Designing a minibinder against MsrA

This site on peptide methionine sulfoxide reductase MsrA mixes aromatic rings, cysteines and nonpolar loop residues with acidic and basic side chains. A binder has to cover the greasy surfaces while compensating any charged group that it takes away from water. The structures and outcomes described here all come from computation, and none from measurement.

Target sequence: MAKAYFAAGCFWGIQQRFSRLDGVEKTTVGYMGGVTDSPEYESVCTGKTGHAEVVEVDYDSSVIDFGSLLSYFFDWHDPTEVNRQGPDIGTQYRTAIFPQTDKQLSKAEEKINQLSRSGRYSRPIATNIERADNFWPAEDYHQHYLNKRGHGH

Starting binder, 70 residues: ELFKITEEEMEEYNEKFIAYFRNGDIKAAKEVAKELVKNFDSEEEFEEAHEEYGVPSSSLYFYAFKVFEQ

Modelled complex:
């Protein structure tokens, strides 16, 4: 079992999408990459904590690899937006990857380089590759929010 | 026509909400959510407008739902 950390705007939708993939065993939404300890949704919403909204993906690397998770990640959002994703504006909604290993780092750099050369996007890819010491799980009411509200499938 | 409030009006609520939060005026931001909710006859109508328009942002949507839960 391995862990991967992705930021692609509001973590509600990205959690639902990852949770449906074969090989993904668990997803947790939270905050990562900022300067404050024990962040809460309200403080993160100010856009001033430096934290991104992040999904933690627990995956079975024998079933799905990190490269596949990267491909899904980039397919599911606009990685050219800076400090926003659609109507969600603020540094907490930035596109980012938080590698946990040198392999994840290399794969993320390789994927961004590949996509940058591909001609797929009309603007530069803005996805940050960030290091962070801690992932802070979000409040329970944010976990699987769309499923709990009947936006399943 | 489909709803009492237009997509543009929804975006105006969203911009105001974000500005208040960015300035640390969280109380005022929550009041924006309360005012937005007054434009809808039910939680279901709000959901339909949100799906149709693709706005408001997730944070205003969250606080609007807290108003419905009161």
């Amino acid at each position: 079992m391995a862990k991967a950390y992705f930021a692609a705007g509001c973590f509600w939708g990205i959690q639902q999408r990852f949770s449906r993939l074969d090989g993904v065993e668990k997803t947790t939404v939270g905050y990562m990459g900022g300067v404050t300890d024990s962040p809460e949704y309200e403080s993160v919403c100010t856009g001033k904590t430096g934290h991104a909204e992040v999904v933690e993906v627990d995956y079975d690397s024998s079933v799905i690899d990190f490269g596949s998770l990267l491909s899904y990640f980039f397919d599911w959002h606009d990685p050219t937006e800076v400090n926003r994703q659609g109507p969600d504006i603020g540094t907490q909604y930035r596109t980012a990857i938080f590698p946990q290993t040198d392999k994840q780092l290399s794969k993320a750099e390789e994927k961004i380089n590949q996509l940058s050369r591909s001609g797929r996007y009309s603007r530069p890819i803005a996805t940050n590759i960030e290091r962070a010491d801690n992932f802070w799980p979000a409040e329970d009411y944010h976990q699987h929010y769309l499923n709990k509200r009947g936006h399943g499938h | 026509e489909l709803f009492k409030i237009t997509e543009e009006e929804m975006e105006e609520y969203n911009e105001k909400f974000i500005a208040y939060f960015r300035n640390g005026d969280i109380k005022a931001a929550k009041e924006v959510a309360k005012e937005l909710v007054k434009n809808f006859d039910s939680e279901e109508e709000f959901e339909e407008a949100h799906e149709e328009y693709g706005v408001p942002s997730s944070s205003l949507y969250f606080y609007a739902f807290k108003v419905f839960e009161q």

Each candidate carries one or two replacements in the binder and is compared with the parent sequence, meaning the best design up to that point.

Candidate 1. The replacement p.Tyr63Lys, in helix 4, removes a ring that lies against target Tyr41 and hydrogen-bonds to target Glu42. Predicted affinity decreases, and the parent sequence stays. The variant cannot be placed reliably on the target. Lysine could in principle pair with the glutamate, but that apparently does not make up for the aromatic surface.

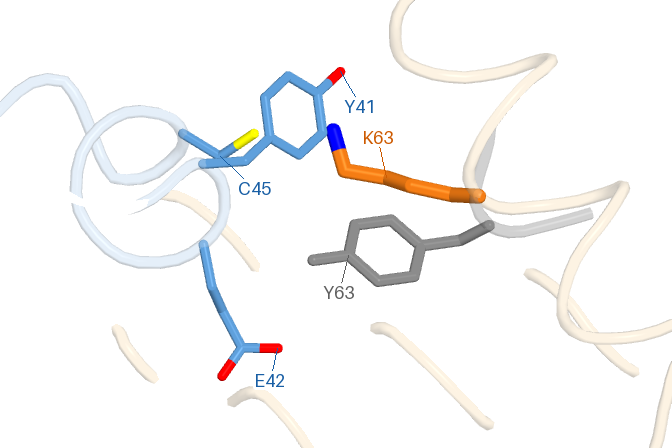
The p.Tyr63Lys variant is laid onto the parent's pose near target Tyr41, Glu42 and Cys45, with the old side chain gray, the new one orange and target residues blue. Dashes in these pictures mark polar contacts in a single prediction; only those that persist from model to model count as bonds in the text.

Candidate 2. In helix 1, p.Ile18Trp + p.Phe21Tyr changes an isoleucine resting on target Ile89 and a phenylalanine covering target Glu42, Cys45 and Thr46. This candidate is predicted to bind worse and is dropped. No dependable binding geometry emerges. Both side chains grow, so crowding is plausible, though neither can be singled out.

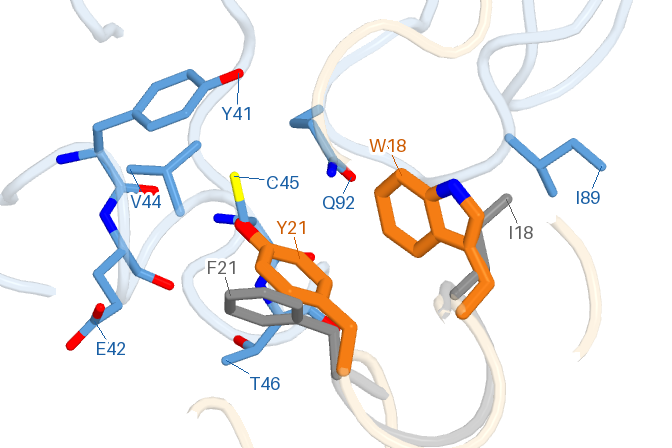
The p.Ile18Trp + p.Phe21Tyr variant is overlaid on the parent's pose beside target Glu42, Cys45, Thr46 and Ile89.

Candidate 3. With p.Ser58Tyr + p.Phe65Glu, helix 4 changes in two places. The serine nestles against target Cys10 and Trp12 and hydrogen-bonds to target Asp88, while the phenylalanine leans on target Arg149. Computed binding goes down, so neither replacement is kept. The modelled placement is too uncertain to say whether bulk at position 58 or charge at position 65 is responsible.

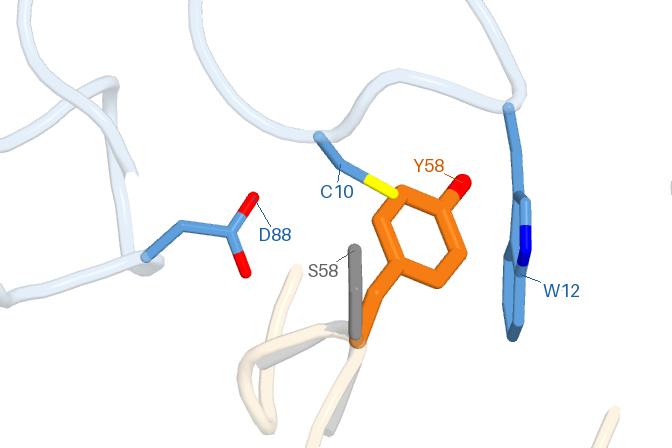
The replacement p.Ser58Tyr is shown with target Cys10, Trp12 and Asp88.

Candidate 4. In helix 3, p.Glu43Asn replaces a glutamate that forms a salt bridge with target Arg149. The result is a poorer predicted binder, and the glutamate stays. There is no trustworthy pose to inspect, but the shorter, neutral asparagine may be unable to sustain a polar contact with the arginine.

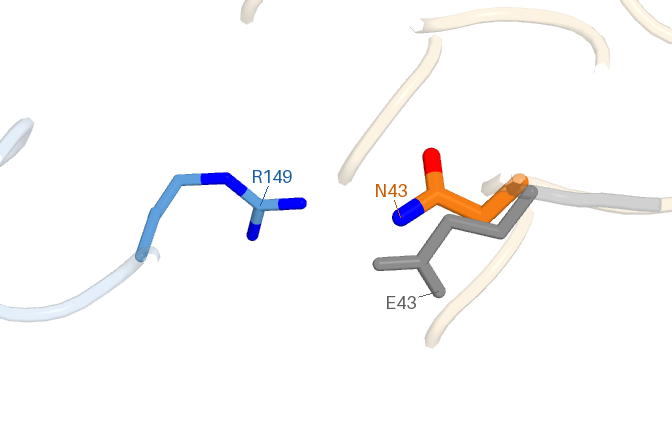
The p.Glu43Asn variant is superimposed on the parent's pose next to target Arg149.

Candidate 5. The replacement p.Phe65Ile exchanges the ring leaning on target Arg149 for a branched aliphatic group. Predicted affinity increases greatly, and this becomes the parent sequence. Isoleucine still meets the arginine. Elsewhere, binder Lys66 settles against target Tyr141, binder Glu69 hydrogen-bonds to that tyrosine, and binder Ser57 reaches target Pro87, although binder Phe62 loses target Tyr145. The smaller side chain probably lets helix 4 seat more comfortably.

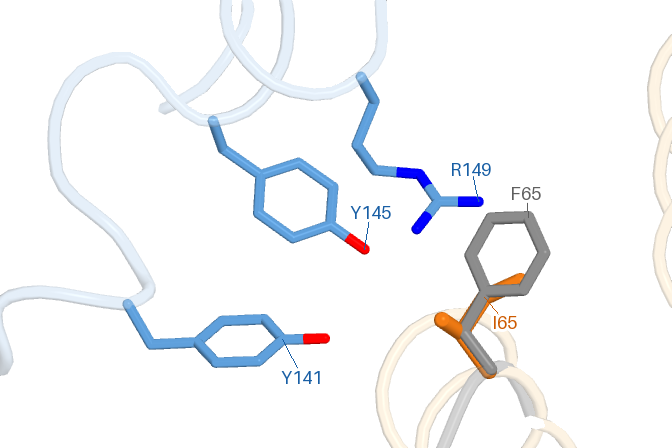
The replacement p.Phe65Ile is shown with target Tyr141, Tyr145 and Arg149.

Candidate 6. The pair p.Glu43Gln + p.Glu47Asp alters the helix 3 glutamates, each salt-bridged to target Arg149. It is predicted to destabilize the complex and is not carried forward. Binder Asp47 keeps its bridge, whereas binder Gln43 only grazes the arginine. That points to the weakened contact at position 43, although the shorter acid may also contribute.

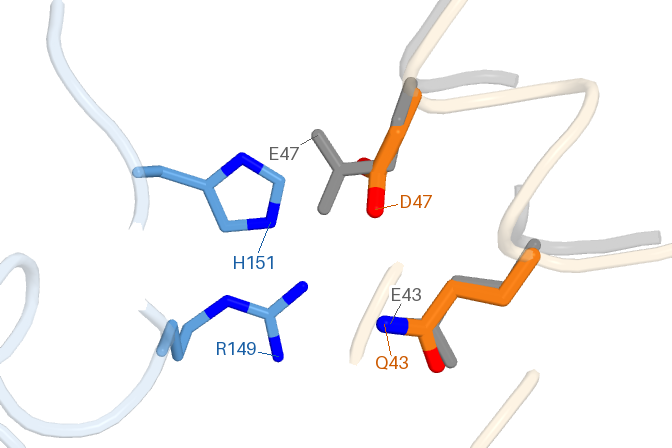
The pair p.Glu43Gln + p.Glu47Asp appears beside target Arg149 and His151.

Candidate 7. In helix 1, p.Glu7Lys + p.Phe21Met changes a glutamate with no lasting target contact and the ring over target Glu42, Cys45 and Thr46. Computed binding goes up, and both replacements enter the parent sequence. Binder Lys7 also stays clear of the target, and binder Met21 rests on target Cys45 alone. A flexible thioether may fit there more easily than a rigid ring, but an indirect effect of the charge reversal cannot be excluded.

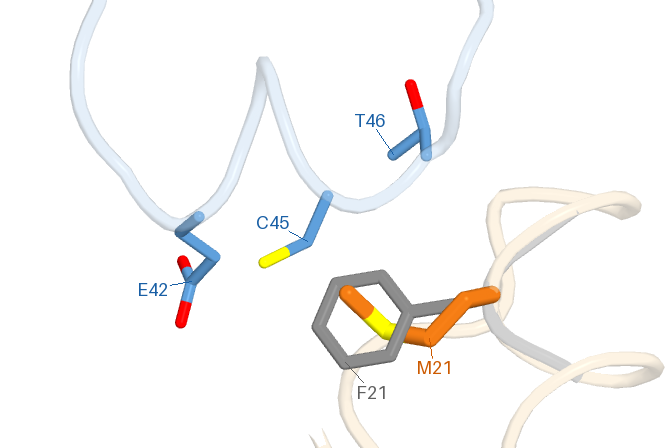
The replacement p.Phe21Met is drawn with target Glu42, Cys45 and Thr46.

Candidate 8. Adjacent helix 4 aromatics change in p.Phe62Ile + p.Tyr63Glu. The phenylalanine sits among target Trp12, Tyr41, Tyr141 and His142, and the tyrosine meets target Tyr41 and Glu42. This candidate is predicted to bind far worse and is discarded. Binder Ile62 keeps the other rings but misses target His142, while binder Glu63 brings negative charge close to target Glu42. Poorer filling of the pocket and repulsion could each account for the loss.

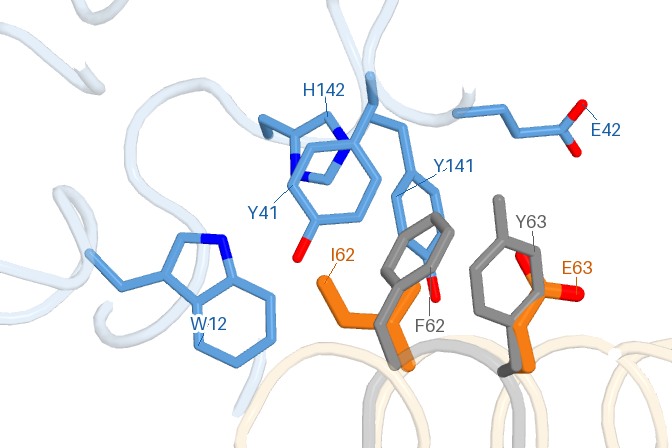
The pair p.Phe62Ile + p.Tyr63Glu is shown among target Trp12, Tyr41, Glu42, Tyr141 and His142.

Candidate 9. In p.Arg22Ser + p.Ile65Met, the outgoing helix 1 arginine hydrogen-bonds through its backbone to target Lys48, and the isoleucine lies on target Arg149. Predicted affinity is about the same, so the parent sequence stands. Serine preserves the backbone bond, which needs no particular side chain. Methionine only brushes target Tyr141, Tyr145 and Arg149, and binder Glu47 loses its salt bridge. The contacts do not explain why this costs so little.

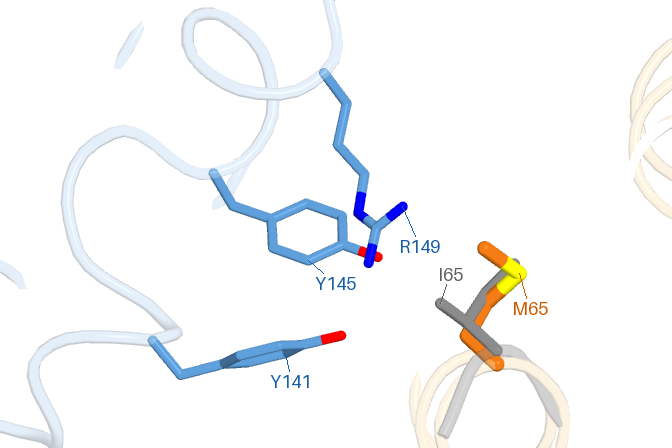
The replacement p.Ile65Met appears with target Tyr141, Tyr145 and Arg149.

Candidate 10. The replacement p.Asn14Leu affects a helix 1 asparagine that hydrogen-bonds to the backbone of target Pro87 in the starting design but hardly reaches it in the parent sequence. Computed binding goes down sharply, and asparagine is retained. Leucine makes similarly faint contact, so the contacts offer no explanation. Perhaps a polar amide suits the edge of this loop better than a hydrocarbon does.

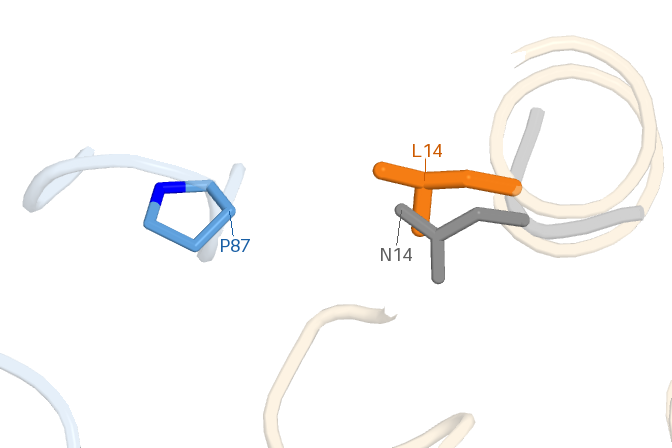
The replacement p.Asn14Leu is shown beside target Pro87.

Candidate 11. The pair p.Arg22Gln + p.Pro56Ile replaces the arginine whose backbone bonds to target Lys48 and a loop proline with no persistent target contact. This is a better predicted binder and becomes the parent sequence. Glutamine keeps the backbone bond and adds a hydrogen bond to the backbone of target Ile89. Isoleucine skims target Pro87, which binder Ser57 now leaves, and binder Ser58 firms up against target Trp12. The new hydrogen bond is an attractive explanation, but freeing the loop from proline may matter too.

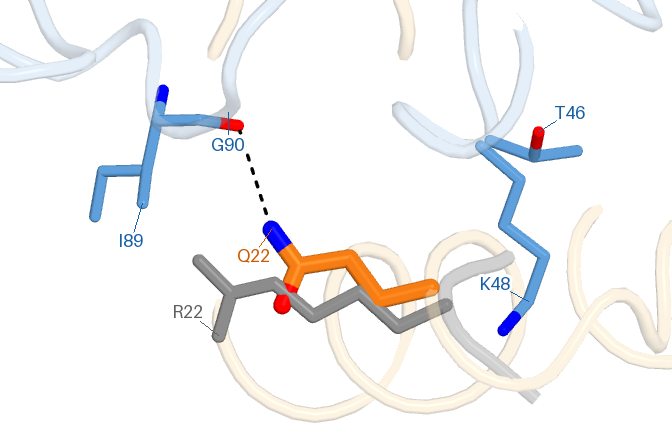
The replacement p.Arg22Gln is drawn with target Thr46, Lys48, Ile89 and Gly90.

Candidate 12. In p.Ser58Arg + p.Tyr61Asp, the serine beside target Cys10, Trp12 and Asp88 changes along with a helix 4 tyrosine that lies against target Trp12 and Tyr145 and hydrogen-bonds to target Arg149. Predicted affinity decreases, and the pair is rejected. Binder Arg58 keeps the packing and the backbone bond to target Asp88 but lacks the side-chain bond. Binder Asp61 scarcely reaches target Trp12, and binder Glu69 loses its bond to target Tyr141. The missing hydroxyl at 58 and ring at 61 are both plausible causes.

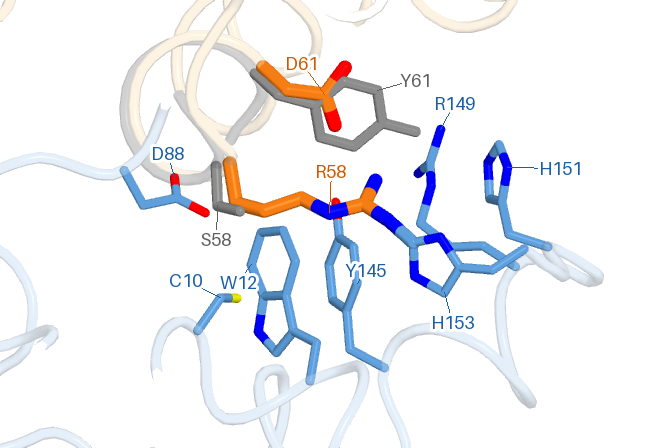
The pair p.Ser58Arg + p.Tyr61Asp is shown with target Cys10, Trp12, Asp88, Tyr145 and Arg149.

Candidate 13. Near the end of helix 4, p.Glu69Val replaces a glutamate that hydrogen-bonds to target Tyr141 and pairs with target Arg149. Computed binding is essentially unchanged, and the parent sequence is kept. Valine finds no stable partner on the target. The glutamate's interactions may therefore be worth little on balance, as is common where water competes for polar groups.

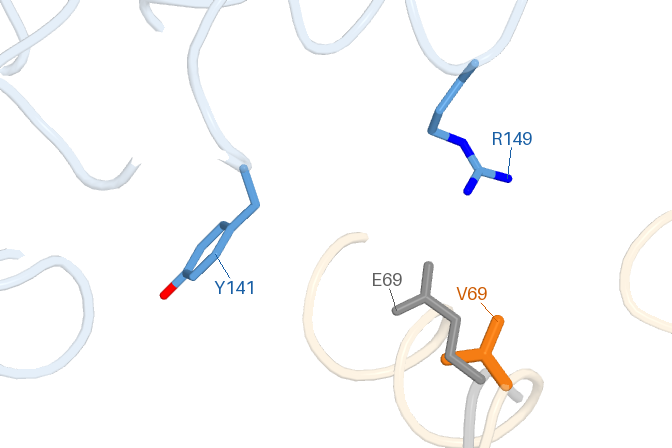
The replacement p.Glu69Val appears with target Tyr141 and Arg149.

Candidate 14. The combination p.Tyr63Trp + p.Glu69Lys changes a tyrosine now only lightly touching target Tyr41 and Glu42, plus the glutamate that engages target Tyr141 and Arg149. It is predicted to bind about as well as the parent sequence and is not adopted. Tryptophan rests on target Glu42, lysine sits near the like-charged target Arg149, and binder Phe62 regains target Tyr145. Either both replacements are tolerated or added packing offsets some repulsion.

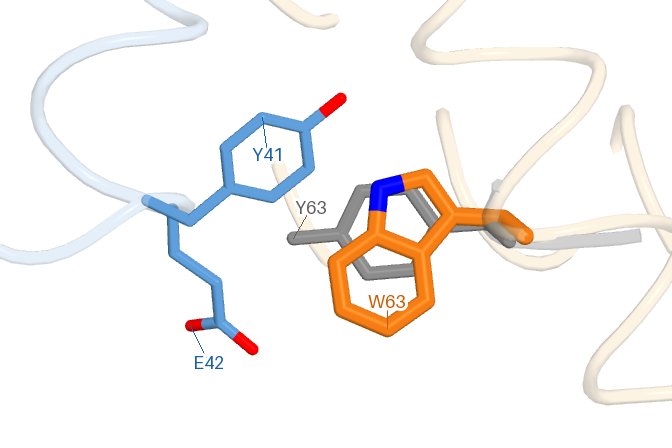
The replacement p.Tyr63Trp is shown beside target Tyr41 and Glu42.

Candidate 15. With p.Ile26Asn + p.Ser58Tyr, the binder exchanges a helix 2 isoleucine lying on target Glu42 and Thr46, and the serine next to target Cys10, Trp12 and Asp88. The pair is predicted to destabilize the complex severely and is dropped. Asparagine touches and hydrogen-bonds to target Glu42 but leaves Thr46, and tyrosine keeps the serine's contacts except the side-chain bond to target Asp88. Binder Ser59, Tyr61 and Phe62 gain contacts with target Tyr41, His151 and Tyr145, respectively, while binder Glu69 loses target Tyr141. These shifts may reflect a helix displaced by the bulky ring, though lost nonpolar surface at position 26 could also be costly.

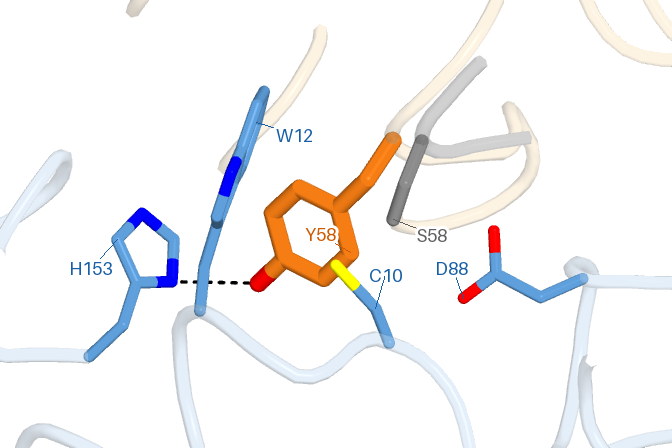
The replacement p.Ser58Tyr is drawn with target Cys10, Trp12, Asp88 and His153.

Candidate 16. The pair p.Thr6Ser + p.Lys30Met alters a loop threonine without a steady target partner and a helix 2 lysine salt-bridged to target Glu42. Predicted affinity holds level, and the parent sequence remains. Serine likewise makes no lasting contact, and methionine just grazes the glutamate. Binder Tyr63 settles on target Tyr41, while binder Ile26 loses target Thr46 and binder Glu69 its bond to target Tyr141. The salt bridge seems dispensable here.

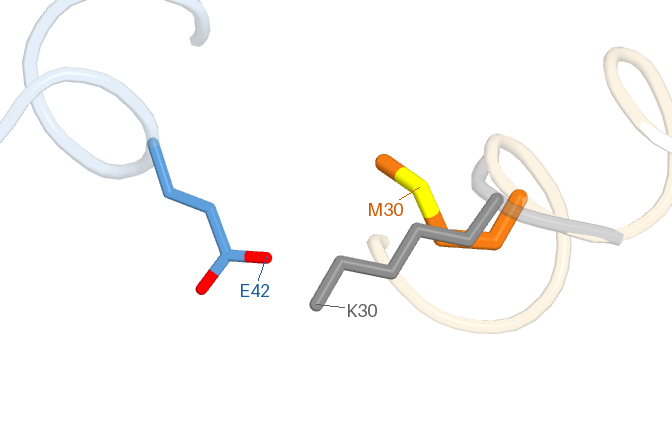
The replacement p.Lys30Met appears next to target Glu42.

Candidate 17. In helix 1, p.Ile18Val + p.Asn23Ser shortens the isoleucine on target Ile89 and an asparagine in glancing contact with target Lys48. The candidate is neither a better nor a poorer predicted binder and is set aside. Both contacts persist much as before, suggesting that valine supplies enough nonpolar surface for this patch.

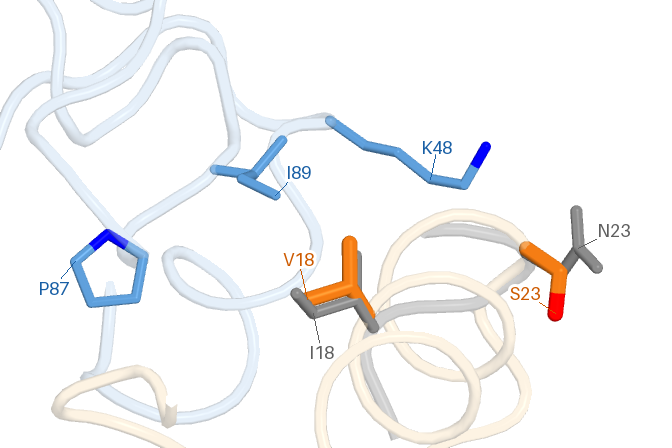
The pair p.Ile18Val + p.Asn23Ser is shown with target Lys48, Pro87 and Ile89.

Candidate 18. In p.Asn23Asp + p.Glu43Tyr, the asparagine at the fringe of target Lys48 changes together with a glutamate bridged to target Arg149. Computed binding stays about where it is, and neither replacement is kept. Aspartate remains marginal, and tyrosine hydrogen-bonds to the arginine. Binder Ile65 loses that arginine, and binder Glu69 its bond to target Tyr141. Position 43 may thus need a polar group that reaches target Arg149 more than it needs a charge.

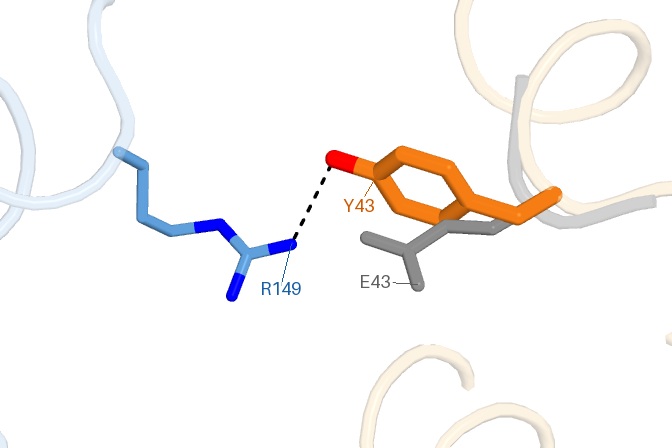
The replacement p.Glu43Tyr is drawn beside target Arg149.

Candidate 19. The replacement p.Tyr63Phe removes the hydroxyl from the ring that lightly touches target Tyr41 and Glu42. Predicted affinity shows no real change, and tyrosine stays. Phenylalanine lies against target Glu42, and binder Gln22 loses its bond to target Ile89. The ring appears to matter more than its hydroxyl, and the glutamine's extra bond may not be essential.

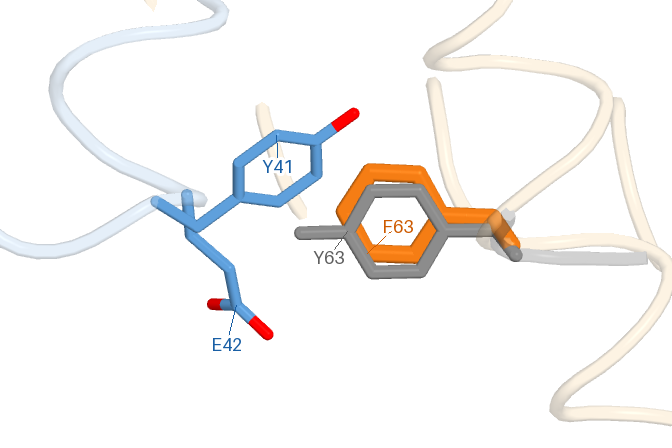
The replacement p.Tyr63Phe is shown with target Tyr41 and Glu42.

The best design overall is candidate 11, which carries p.Glu7Lys + p.Phe21Met + p.Arg22Gln + p.Pro56Ile + p.Phe65Ile. It is predicted to bind far better than the start, and its interface is modelled with confidence.

Final sequence: ELFKITKEEMEEYNEKFIAYMQNGDIKAAKEVAKELVKNFDSEEEFEEAHEEYGVISSSLYFYAIKVFEQ

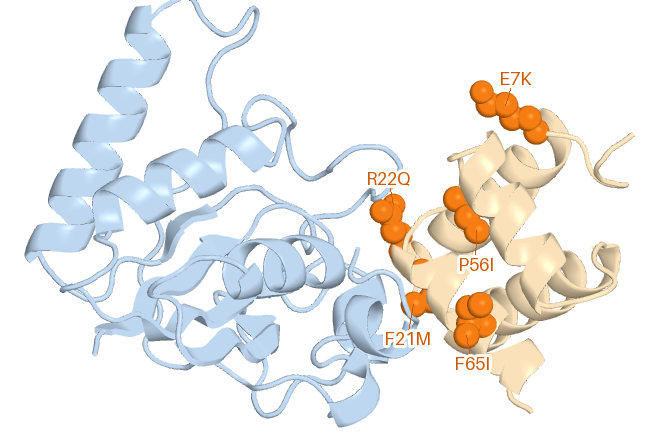
The whole final complex is shown with the target pale blue, the binder pale orange and the side chains that differ from the start as orange spheres.

The predictions favor an interface built around binder helix 4. Its small, polar Ser58 fits beside target Cys10 and Trp12 and bonds to target Asp88, and its Tyr61 and Phe62 meet the target's aromatic cluster. Binder position 63 accepts tyrosine, phenylalanine or tryptophan. At position 65, isoleucine in place of phenylalanine gives the one large predicted gain traceable to a single replacement, and methionine appears tolerable.

Around this core, the favored binder has isoleucine or valine at 18 against target Ile89, methionine at 21 against target Cys45, and isoleucine at 26 against target Glu42 and Thr46. It keeps asparagine at 14, glutamine at 22, and side chains at 43 and 47 able to bond to target Arg149. The support for methionine and glutamine comes only from paired replacements, and the salt bridges from binder Lys30 and Glu69 look optional.

The predictions argue against leucine at binder position 14, asparagine at 43 and lysine at 63. With less certainty, because the replacements come in pairs, they also discourage bulky residues at 58, enlarging 18 and 21 together, asparagine at 26, removing the rings at 61 or 62, and placing an acid next to target Glu42.